Engineer: The target is a YlxR domain-containing protein from Actinomycetota, possibly just one domain of it: MNPVRTCIGCRSRSQKNVLLRIVSVDSQVVVDVNAVLPGRGAWIHPTRACFDSAVKRRAFGRAFRVSSSLDTQPLENRLNG

The starting binder is an antibody Fv: VH: QVQLVQSGAEVKKPGSSVKVSCKASGYTTSEVYFHWVRQAPGQGLEWMGEIFLDDGQTDYNQRFKGRVTITADESTSTAYMELSSLRSEDTAVYYCARVVYSDDPLEAIWGQGTLVTVSS VL: DIVMTQTPLSLSVTPGQPASISCRSSQSLKESSRITFLHWYLQKPGQSPQLLIYEVSNRASGVPDRFSGSGSGTDFTLKISRVEAEDVGVYYCMQSYQSPETFGQGTKLEIK

Where does it sit?

Analyst: On a largely helical surface with adjoining loops, rich in arginine. The structures and binding effects here are all computed predictions, with no experimental measurement behind them. Numbering runs sequentially along each chain. Binder residues carry a VH or VL label, and unlabelled ones are the target's.

Engineer: The starting design is our reference until a candidate beats it. What about tryptophan in place of VH Phe52 and tyrosine in place of VL Ser99?

Analyst: VH Phe52 rests against the target's Arg62, and VL Ser99 against Ser67. This candidate is predicted to bind more weakly. Its pose is too uncertain to show why, though both swaps add bulk.

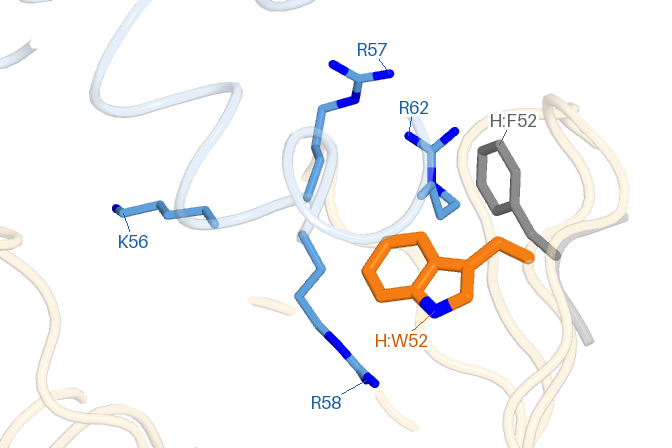
Tryptophan in place of VH Phe52, overlaid on the reference pose near Arg58 and Arg62, with the old side chain gray, the new one orange and target residues blue. In every panel, a dashed line is a polar contact in that particular model; the text follows the consensus of the predictions, so the two can differ.

Engineer: Isoleucine in place of VL Glu31, with lysine in place of VL Glu55?

Analyst: VL Glu31 touches Val55 and hydrogen-bonds through its backbone to Thr72, while VL Glu55 forms a salt bridge with Lys56. The prediction is for weaker binding. No reliable pose emerges, but a lysine facing Lys56 could turn attraction into repulsion.

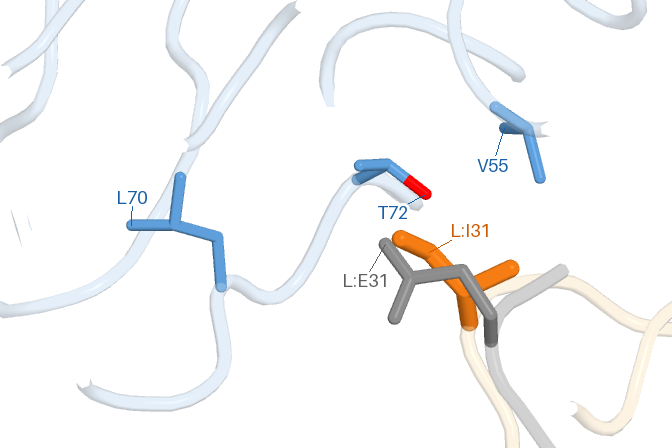
Isoleucine in place of VL Glu31, beside Val55, Leu70 and Thr72.

Engineer: How about aspartate in place of VH Glu31 and glycine in place of VL Ser32?

Analyst: The glutamate pairs with Arg11 and Arg57, and the serine lies against Phe51. The variant is expected to bind more weakly. Its placement is unresolved, so it is only a guess that the shorter acid struggles to reach the arginines.

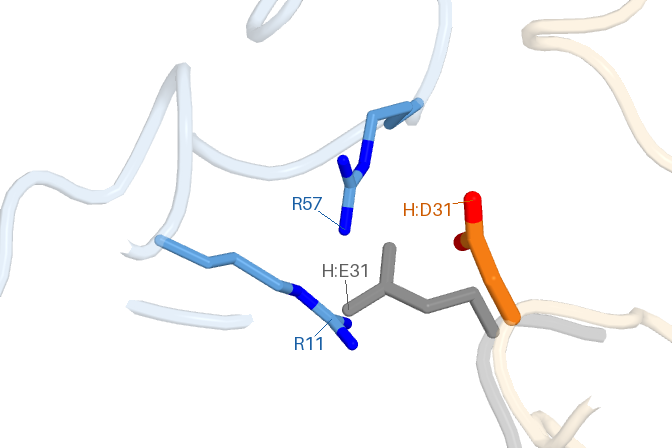
Aspartate in place of VH Glu31, with Arg11 and Arg57.

Engineer: And tryptophan in place of VH Tyr33, plus leucine in place of VL Tyr97?

Analyst: VH Tyr33 leans on Arg62 and hydrogen-bonds to it and to the Arg57 backbone. VL Tyr97 contacts Ser69. Predicted binding weakens. There is no dependable structure to inspect, although tryptophan lacks the hydroxyl that tyrosine offers for hydrogen bonding.

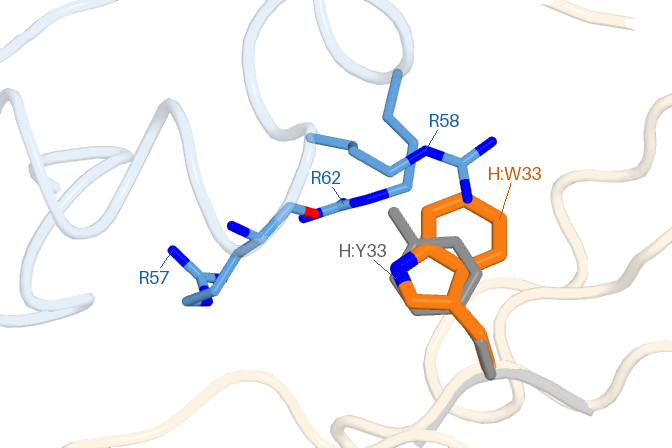
Tryptophan in place of VH Tyr33, overlaid on the reference pose near Arg57, Arg58 and Arg62.

Engineer: What happens with arginine in place of VL Ser33 and lysine in place of VL Arg34?

Analyst: In this loop, CDR-L1, the serine hydrogen-bonds to Glu76, and VL Arg34 pairs with Asp52 while lying against the like-charged Arg48. The candidate is predicted to bind more weakly. Its contacts are uncertain, but extra positive charge may be unwelcome near Arg48.

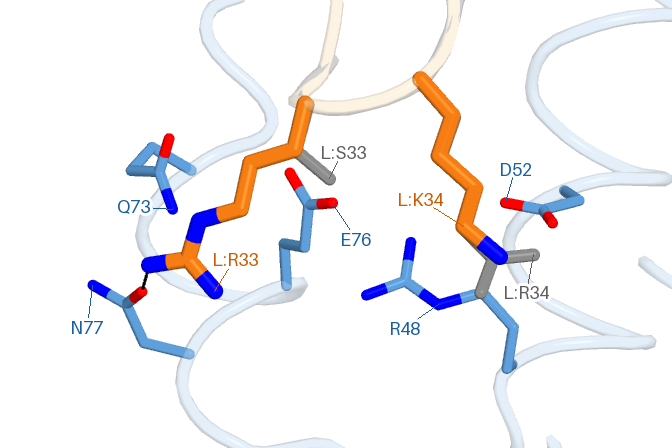
Arginine in place of VL Ser33 and lysine in place of VL Arg34, near Arg48, Asp52 and Glu76.

Engineer: Glutamine in place of VL Arg34, together with tyrosine in place of VL Phe37?

Analyst: That arginine has Asp52 and Arg48 as neighbours, and the phenylalanine covers Val55 and Lys56. Modelled binding is weaker, with no trustworthy pose. Glutamine would ease the repulsion from Arg48 but give up the Asp52 salt bridge, and either swap could be responsible.

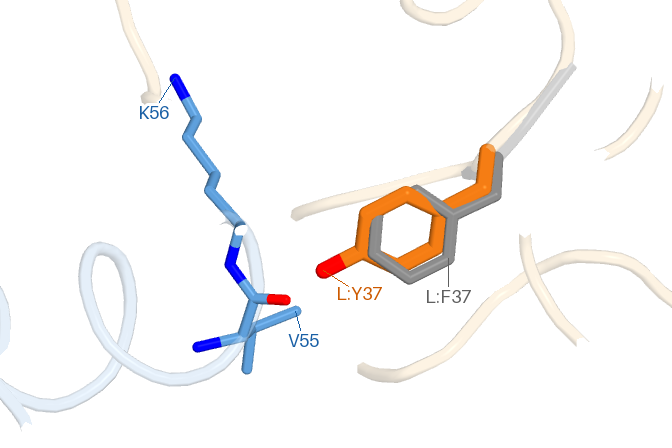
Tyrosine in place of VL Phe37, overlaid on the reference pose by Val55 and Lys56.

Engineer: What about glutamine in place of VL Glu31 and phenylalanine in place of VL Ile35?

Analyst: The glutamate meets Val55 and Thr72, and the isoleucine lies across Asp52, Val55 and Lys56. This candidate is predicted to bind far more tightly and becomes the reference. VL Gln31 stays against Val55 and hydrogen-bonds to Thr72 and the Leu70 backbone. VL Phe35 covers the same patch as before, while VH Tyr101 loses contact with Arg57. An amide can donate hydrogen bonds that a carboxylate cannot, and the ring may fill the patch better, but the two effects cannot be separated.

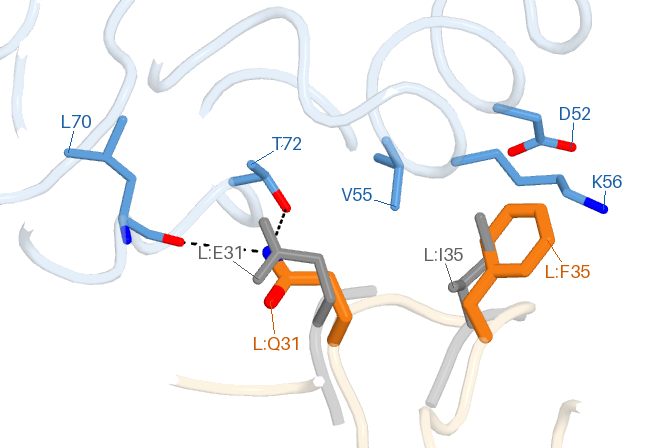
Phenylalanine in place of VL Ile35 and glutamine in place of VL Glu31, with Asp52, Val55, Lys56, Leu70 and Thr72.

Engineer: Leucine in place of VH Tyr101, with glutamate in place of VL Ser99?

Analyst: The tyrosine, in CDR-H3, rests on Arg58 and hydrogen-bonds to it. The serine only grazes Ser67. The variant is expected to bind more weakly. Leucine contacts Arg57 instead, VH Ser102 loses its own Arg57 contact, and the glutamate merely brushes Ser67. These shifts do not settle which swap costs more.

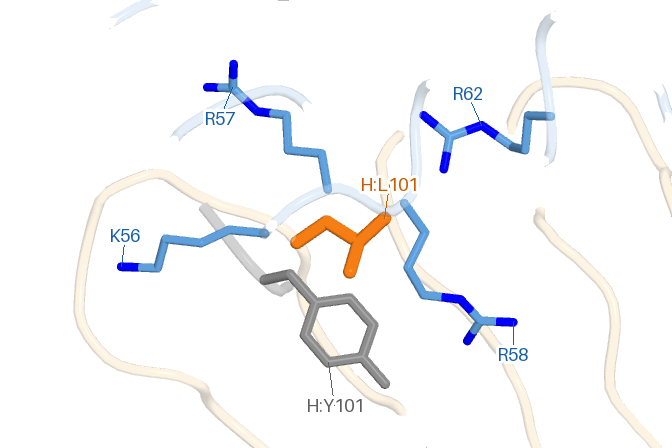
Leucine in place of VH Tyr101, among Lys56, Arg57, Arg58 and Arg62.

Engineer: How about glutamate in place of VH Asp54 and phenylalanine in place of VL Glu101?

Analyst: VH Asp54 hardly reaches Arg11 in the reference, and VL Glu101 has a salt bridge to Arg58. Predicted binding is tighter, so both swaps carry forward. VH Glu54 forms a salt bridge with Arg11, plausibly thanks to its extra length. VL Phe101 lies against Arg58, trading a charge pair for ring contact, and VH Tyr101 loses its hydrogen bond there. Neither swap can be credited alone.

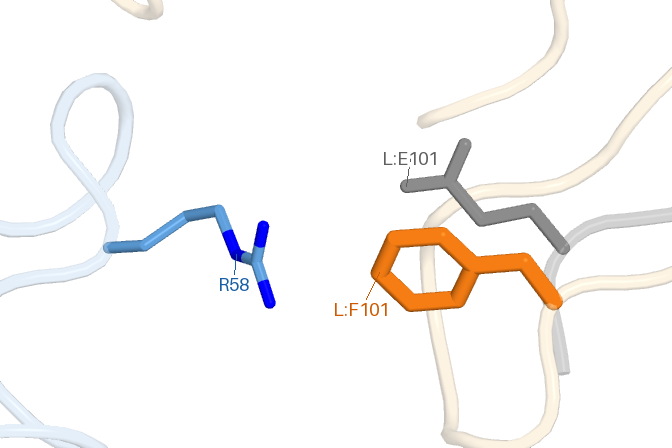
Phenylalanine in place of VL Glu101, next to Arg58.

Engineer: And serine in place of VH Pro105, plus threonine in place of VH Leu106?

Analyst: Neither of these CDR-H3 residues touches the target consistently. The candidate is predicted to bind more tightly and takes over as the reference. The serine's backbone and the threonine both hydrogen-bond to Lys56. That lysine also regains contact with VH Tyr101 and a salt bridge with VL Glu55. A more polar loop, freed of proline's constraint, probably accommodates it better.

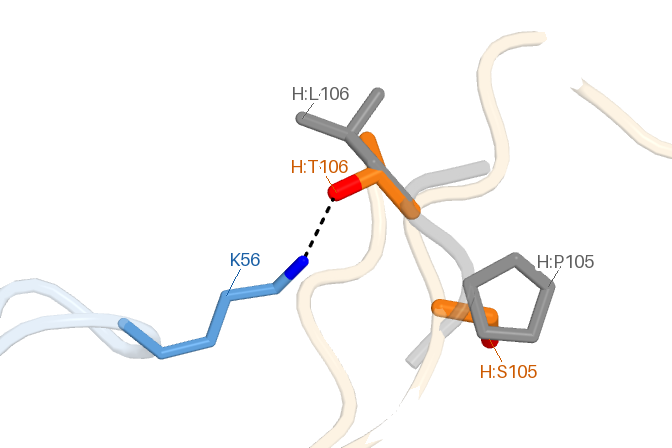
Serine in place of VH Pro105 and threonine in place of VH Leu106, beside Lys56.

Engineer: Asparagine in place of both VH Asp55 and VL Ser99?

Analyst: They only skim Arg62 and Ser67, respectively. Predicted binding is about the same, and the reference stays. Neither asparagine makes a lasting contact, which suggests these positions are peripheral. VH Gln57 also lets go of Arg62, and VL Gln31 of Val55, at no evident cost.

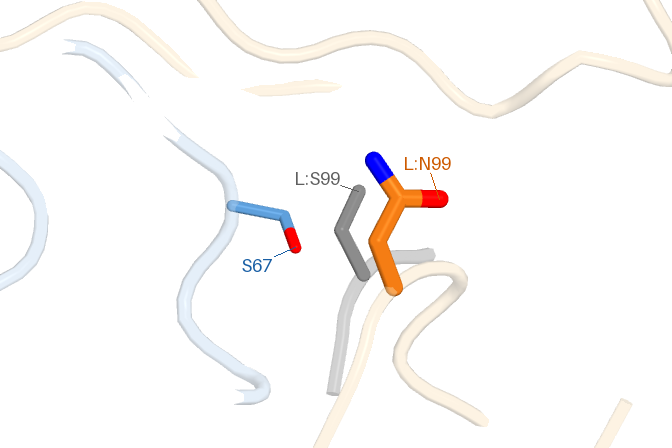
Asparagine in place of VL Ser99, near Ser67.

Engineer: What about leucine in place of VH Tyr101, this time with glycine in place of VL Ser32?

Analyst: The tyrosine now spans Lys56, Arg57 and Arg58, and the serine touches Phe51. The variant is expected to bind about as tightly and is not adopted. Leucine covers the same residues, so a ring may be unnecessary in this setting. Glycine just brushes Thr72 and Glu76. VH Ser102 gains a backbone hydrogen bond to Lys56 as VL Gln31 loses its own to Thr72.

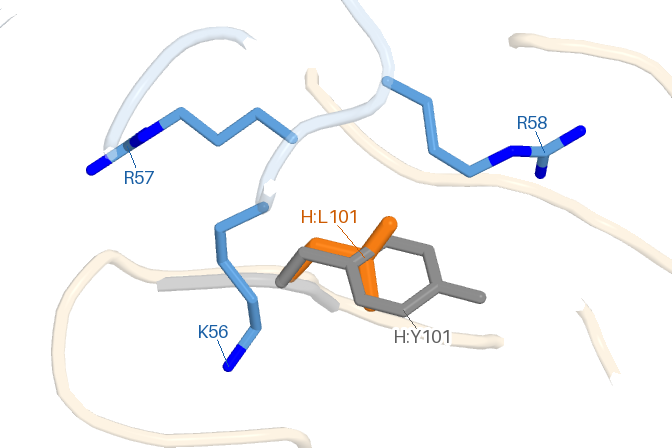
Leucine in place of VH Tyr101, with Lys56, Arg57 and Arg58.

Engineer: Arginine in place of both VH Tyr33 and VH Phe52?

Analyst: The tyrosine lies on Arg58 and hydrogen-bonds to Arg62, which the phenylalanine also touches. This candidate is predicted to bind far more weakly. The new arginines press against Arg58 and Arg62, making charge repulsion the likely cause. The salt bridge from VH Glu54 to Arg11 goes too, as does the hydrogen bond from VH Gln57 to the Arg62 backbone.

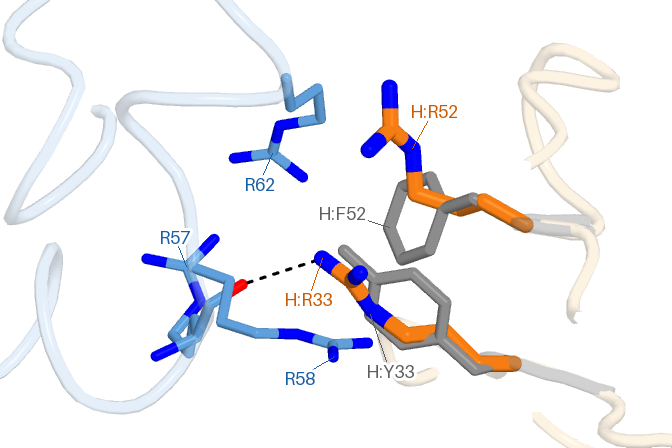
Arginine in place of VH Tyr33 and VH Phe52, near Arg57, Arg58 and Arg62.

Engineer: How about aspartate in place of VH Glu50 and arginine in place of VL Phe35?

Analyst: The glutamate pairs with Arg58, and the ring covers Asp52, Val55 and Lys56. Computed binding is much weaker. Aspartate keeps the salt bridge, whereas arginine retains only the contact with Lys56, a like charge. Nearby, VL Gln31 and VL Ser33 lose backbone hydrogen bonds to the target. That points to the arginine, although contacts also shift in VH and neither swap is isolated.

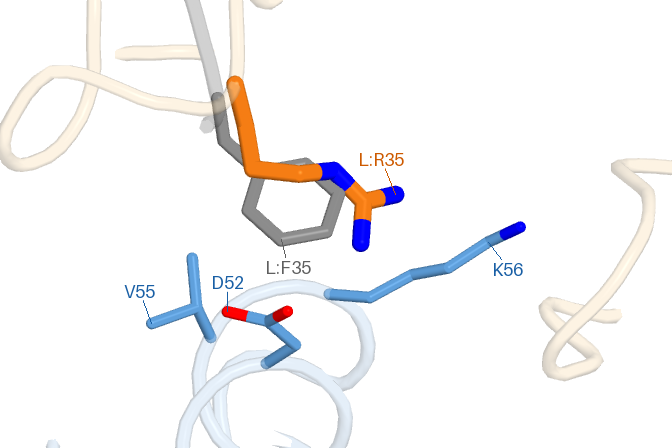
Arginine in place of VL Phe35, with Asp52, Val55 and Lys56.

Engineer: Aspartate in place of VH Ser105, with alanine in place of VL Phe101?

Analyst: The serine's backbone bonds to Lys56, and the phenylalanine rests on Arg58. Predicted binding is essentially unchanged, so the reference stands. Aspartate preserves the backbone bond, while alanine has no stable contact. The ring may be dispensable, or the added negative charge may offset its loss.

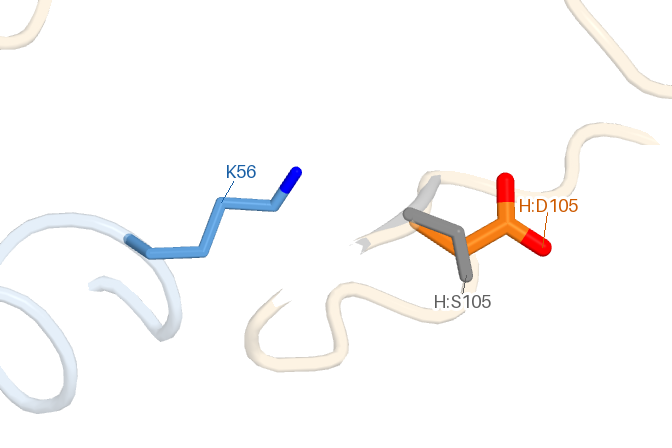
Aspartate in place of VH Ser105, beside Lys56.

Engineer: And valine in place of VH Tyr33, plus tyrosine in place of VH Phe52?

Analyst: VH Tyr33 engages Arg58 and Arg62, and VH Phe52 sits against Arg62. The variant is expected to bind far more weakly. The new tyrosine still meets Arg62, but valine falls short of the target. VH Tyr101 leaves Arg58 and VH Asp103 leaves Ser53 and Arg57, while VH Glu54 and VH Asp55 gain salt bridges. Losing the tyrosine at VH 33 plausibly does most of the harm.

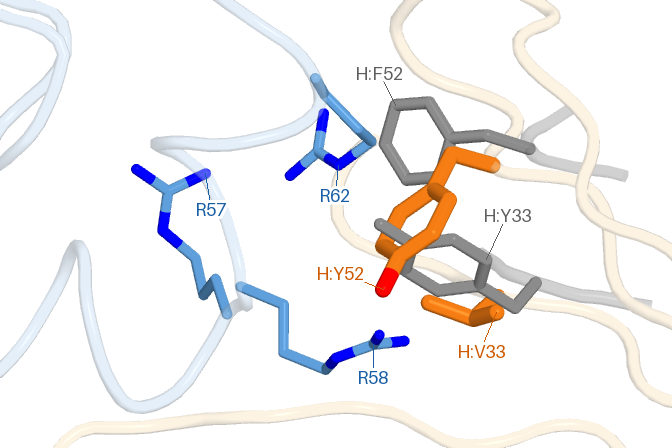
Tyrosine in place of VH Phe52 and valine in place of VH Tyr33, near Arg57, Arg58 and Arg62.

Engineer: What about serine in place of VH Asp103 and tryptophan in place of VL Tyr97?

Analyst: The aspartate hydrogen-bonds to Ser53 and pairs with Arg57, and the tyrosine touches Ser69. The prediction is for weaker binding. Tryptophan keeps the Ser69 contact, but serine holds neither of the aspartate's partners. That loss is the likelier cause, though other contacts rearrange as well.

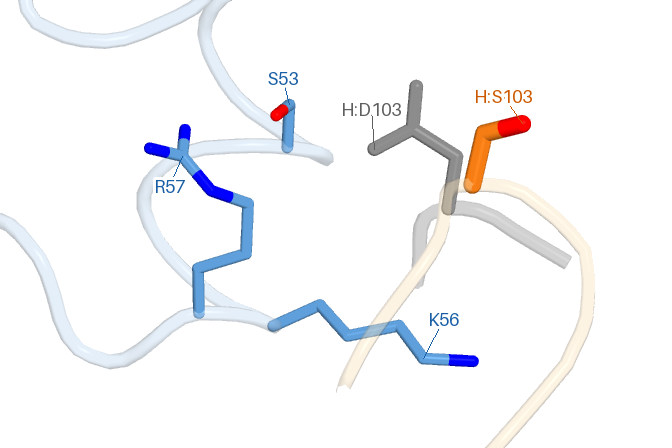
Serine in place of VH Asp103, with Ser53, Lys56 and Arg57.

Engineer: Tyrosine in place of VL Phe35, with arginine in place of VL Tyr97?

Analyst: VL Phe35 lies over Asp52, Val55 and Lys56, and VL Tyr97 against Ser69. This candidate is predicted to bind about equally well, leaving the reference in place. The new tyrosine covers the same patch, suggesting that either ring serves. The arginine only grazes Ser69 and Leu70, with no like charge evident beside it.

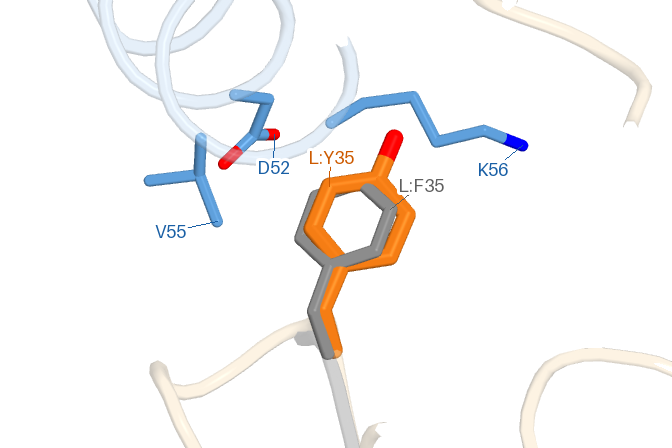
Tyrosine in place of VL Phe35, beside Asp52, Val55 and Lys56.

Engineer: Which design comes out best overall?

Analyst: The one carrying VL Gln31, VL Phe35, VL Phe101, VH Glu54, VH Ser105 and VH Thr106. It has a confidently modelled interface and is predicted to bind far more tightly than the start. Its sequence is: VH: QVQLVQSGAEVKKPGSSVKVSCKASGYTTSEVYFHWVRQAPGQGLEWMGEIFLEDGQTDYNQRFKGRVTITADESTSTAYMELSSLRSEDTAVYYCARVVYSDDSTEAIWGQGTLVTVSS VL: DIVMTQTPLSLSVTPGQPASISCRSSQSLKQSSRFTFLHWYLQKPGQSPQLLIYEVSNRASGVPDRFSGSGSGTDFTLKISRVEAEDVGVYYCMQSYQSPFTFGQGTKLEIK

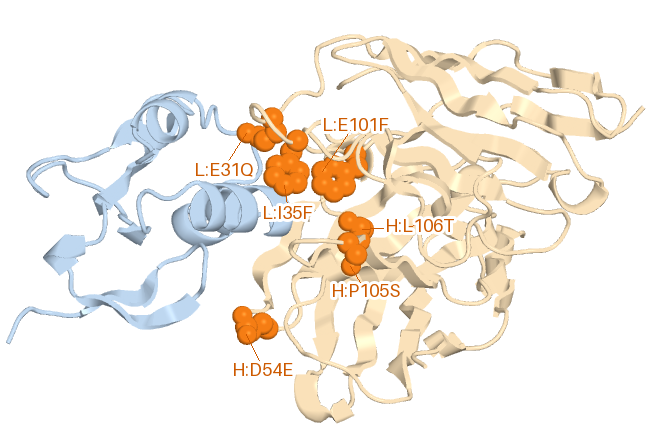
The final complex, with the target pale blue, the binder pale orange and side chains that differ from the start as orange spheres.

Engineer: So what does this target want from a binder?

Analyst: The swaps come in pairs, so single-position preferences are inferences. The predictions favor acids that reach the target's basic residues: VH Glu31 and VH Glu54 at Arg11, VH Asp103 at Arg57, VH Glu50 at Arg58 and VL Glu55 at Lys56. They also favor keeping the rings of VH Tyr33 and VH Phe52 against Arg58 and Arg62.

The largest predicted gain comes with an amide at VL 31, bonding to Leu70 and Thr72, together with an aromatic ring at VL 35 over Val55. Small polar residues at VH 105 and 106 suit Lys56, while VH 55 and VL 101 look more forgiving. The predictions argue against replacing VH Tyr33, stripping acids from Lys56 or Arg57, and especially placing positive charge against Lys56, Arg58 or Arg62.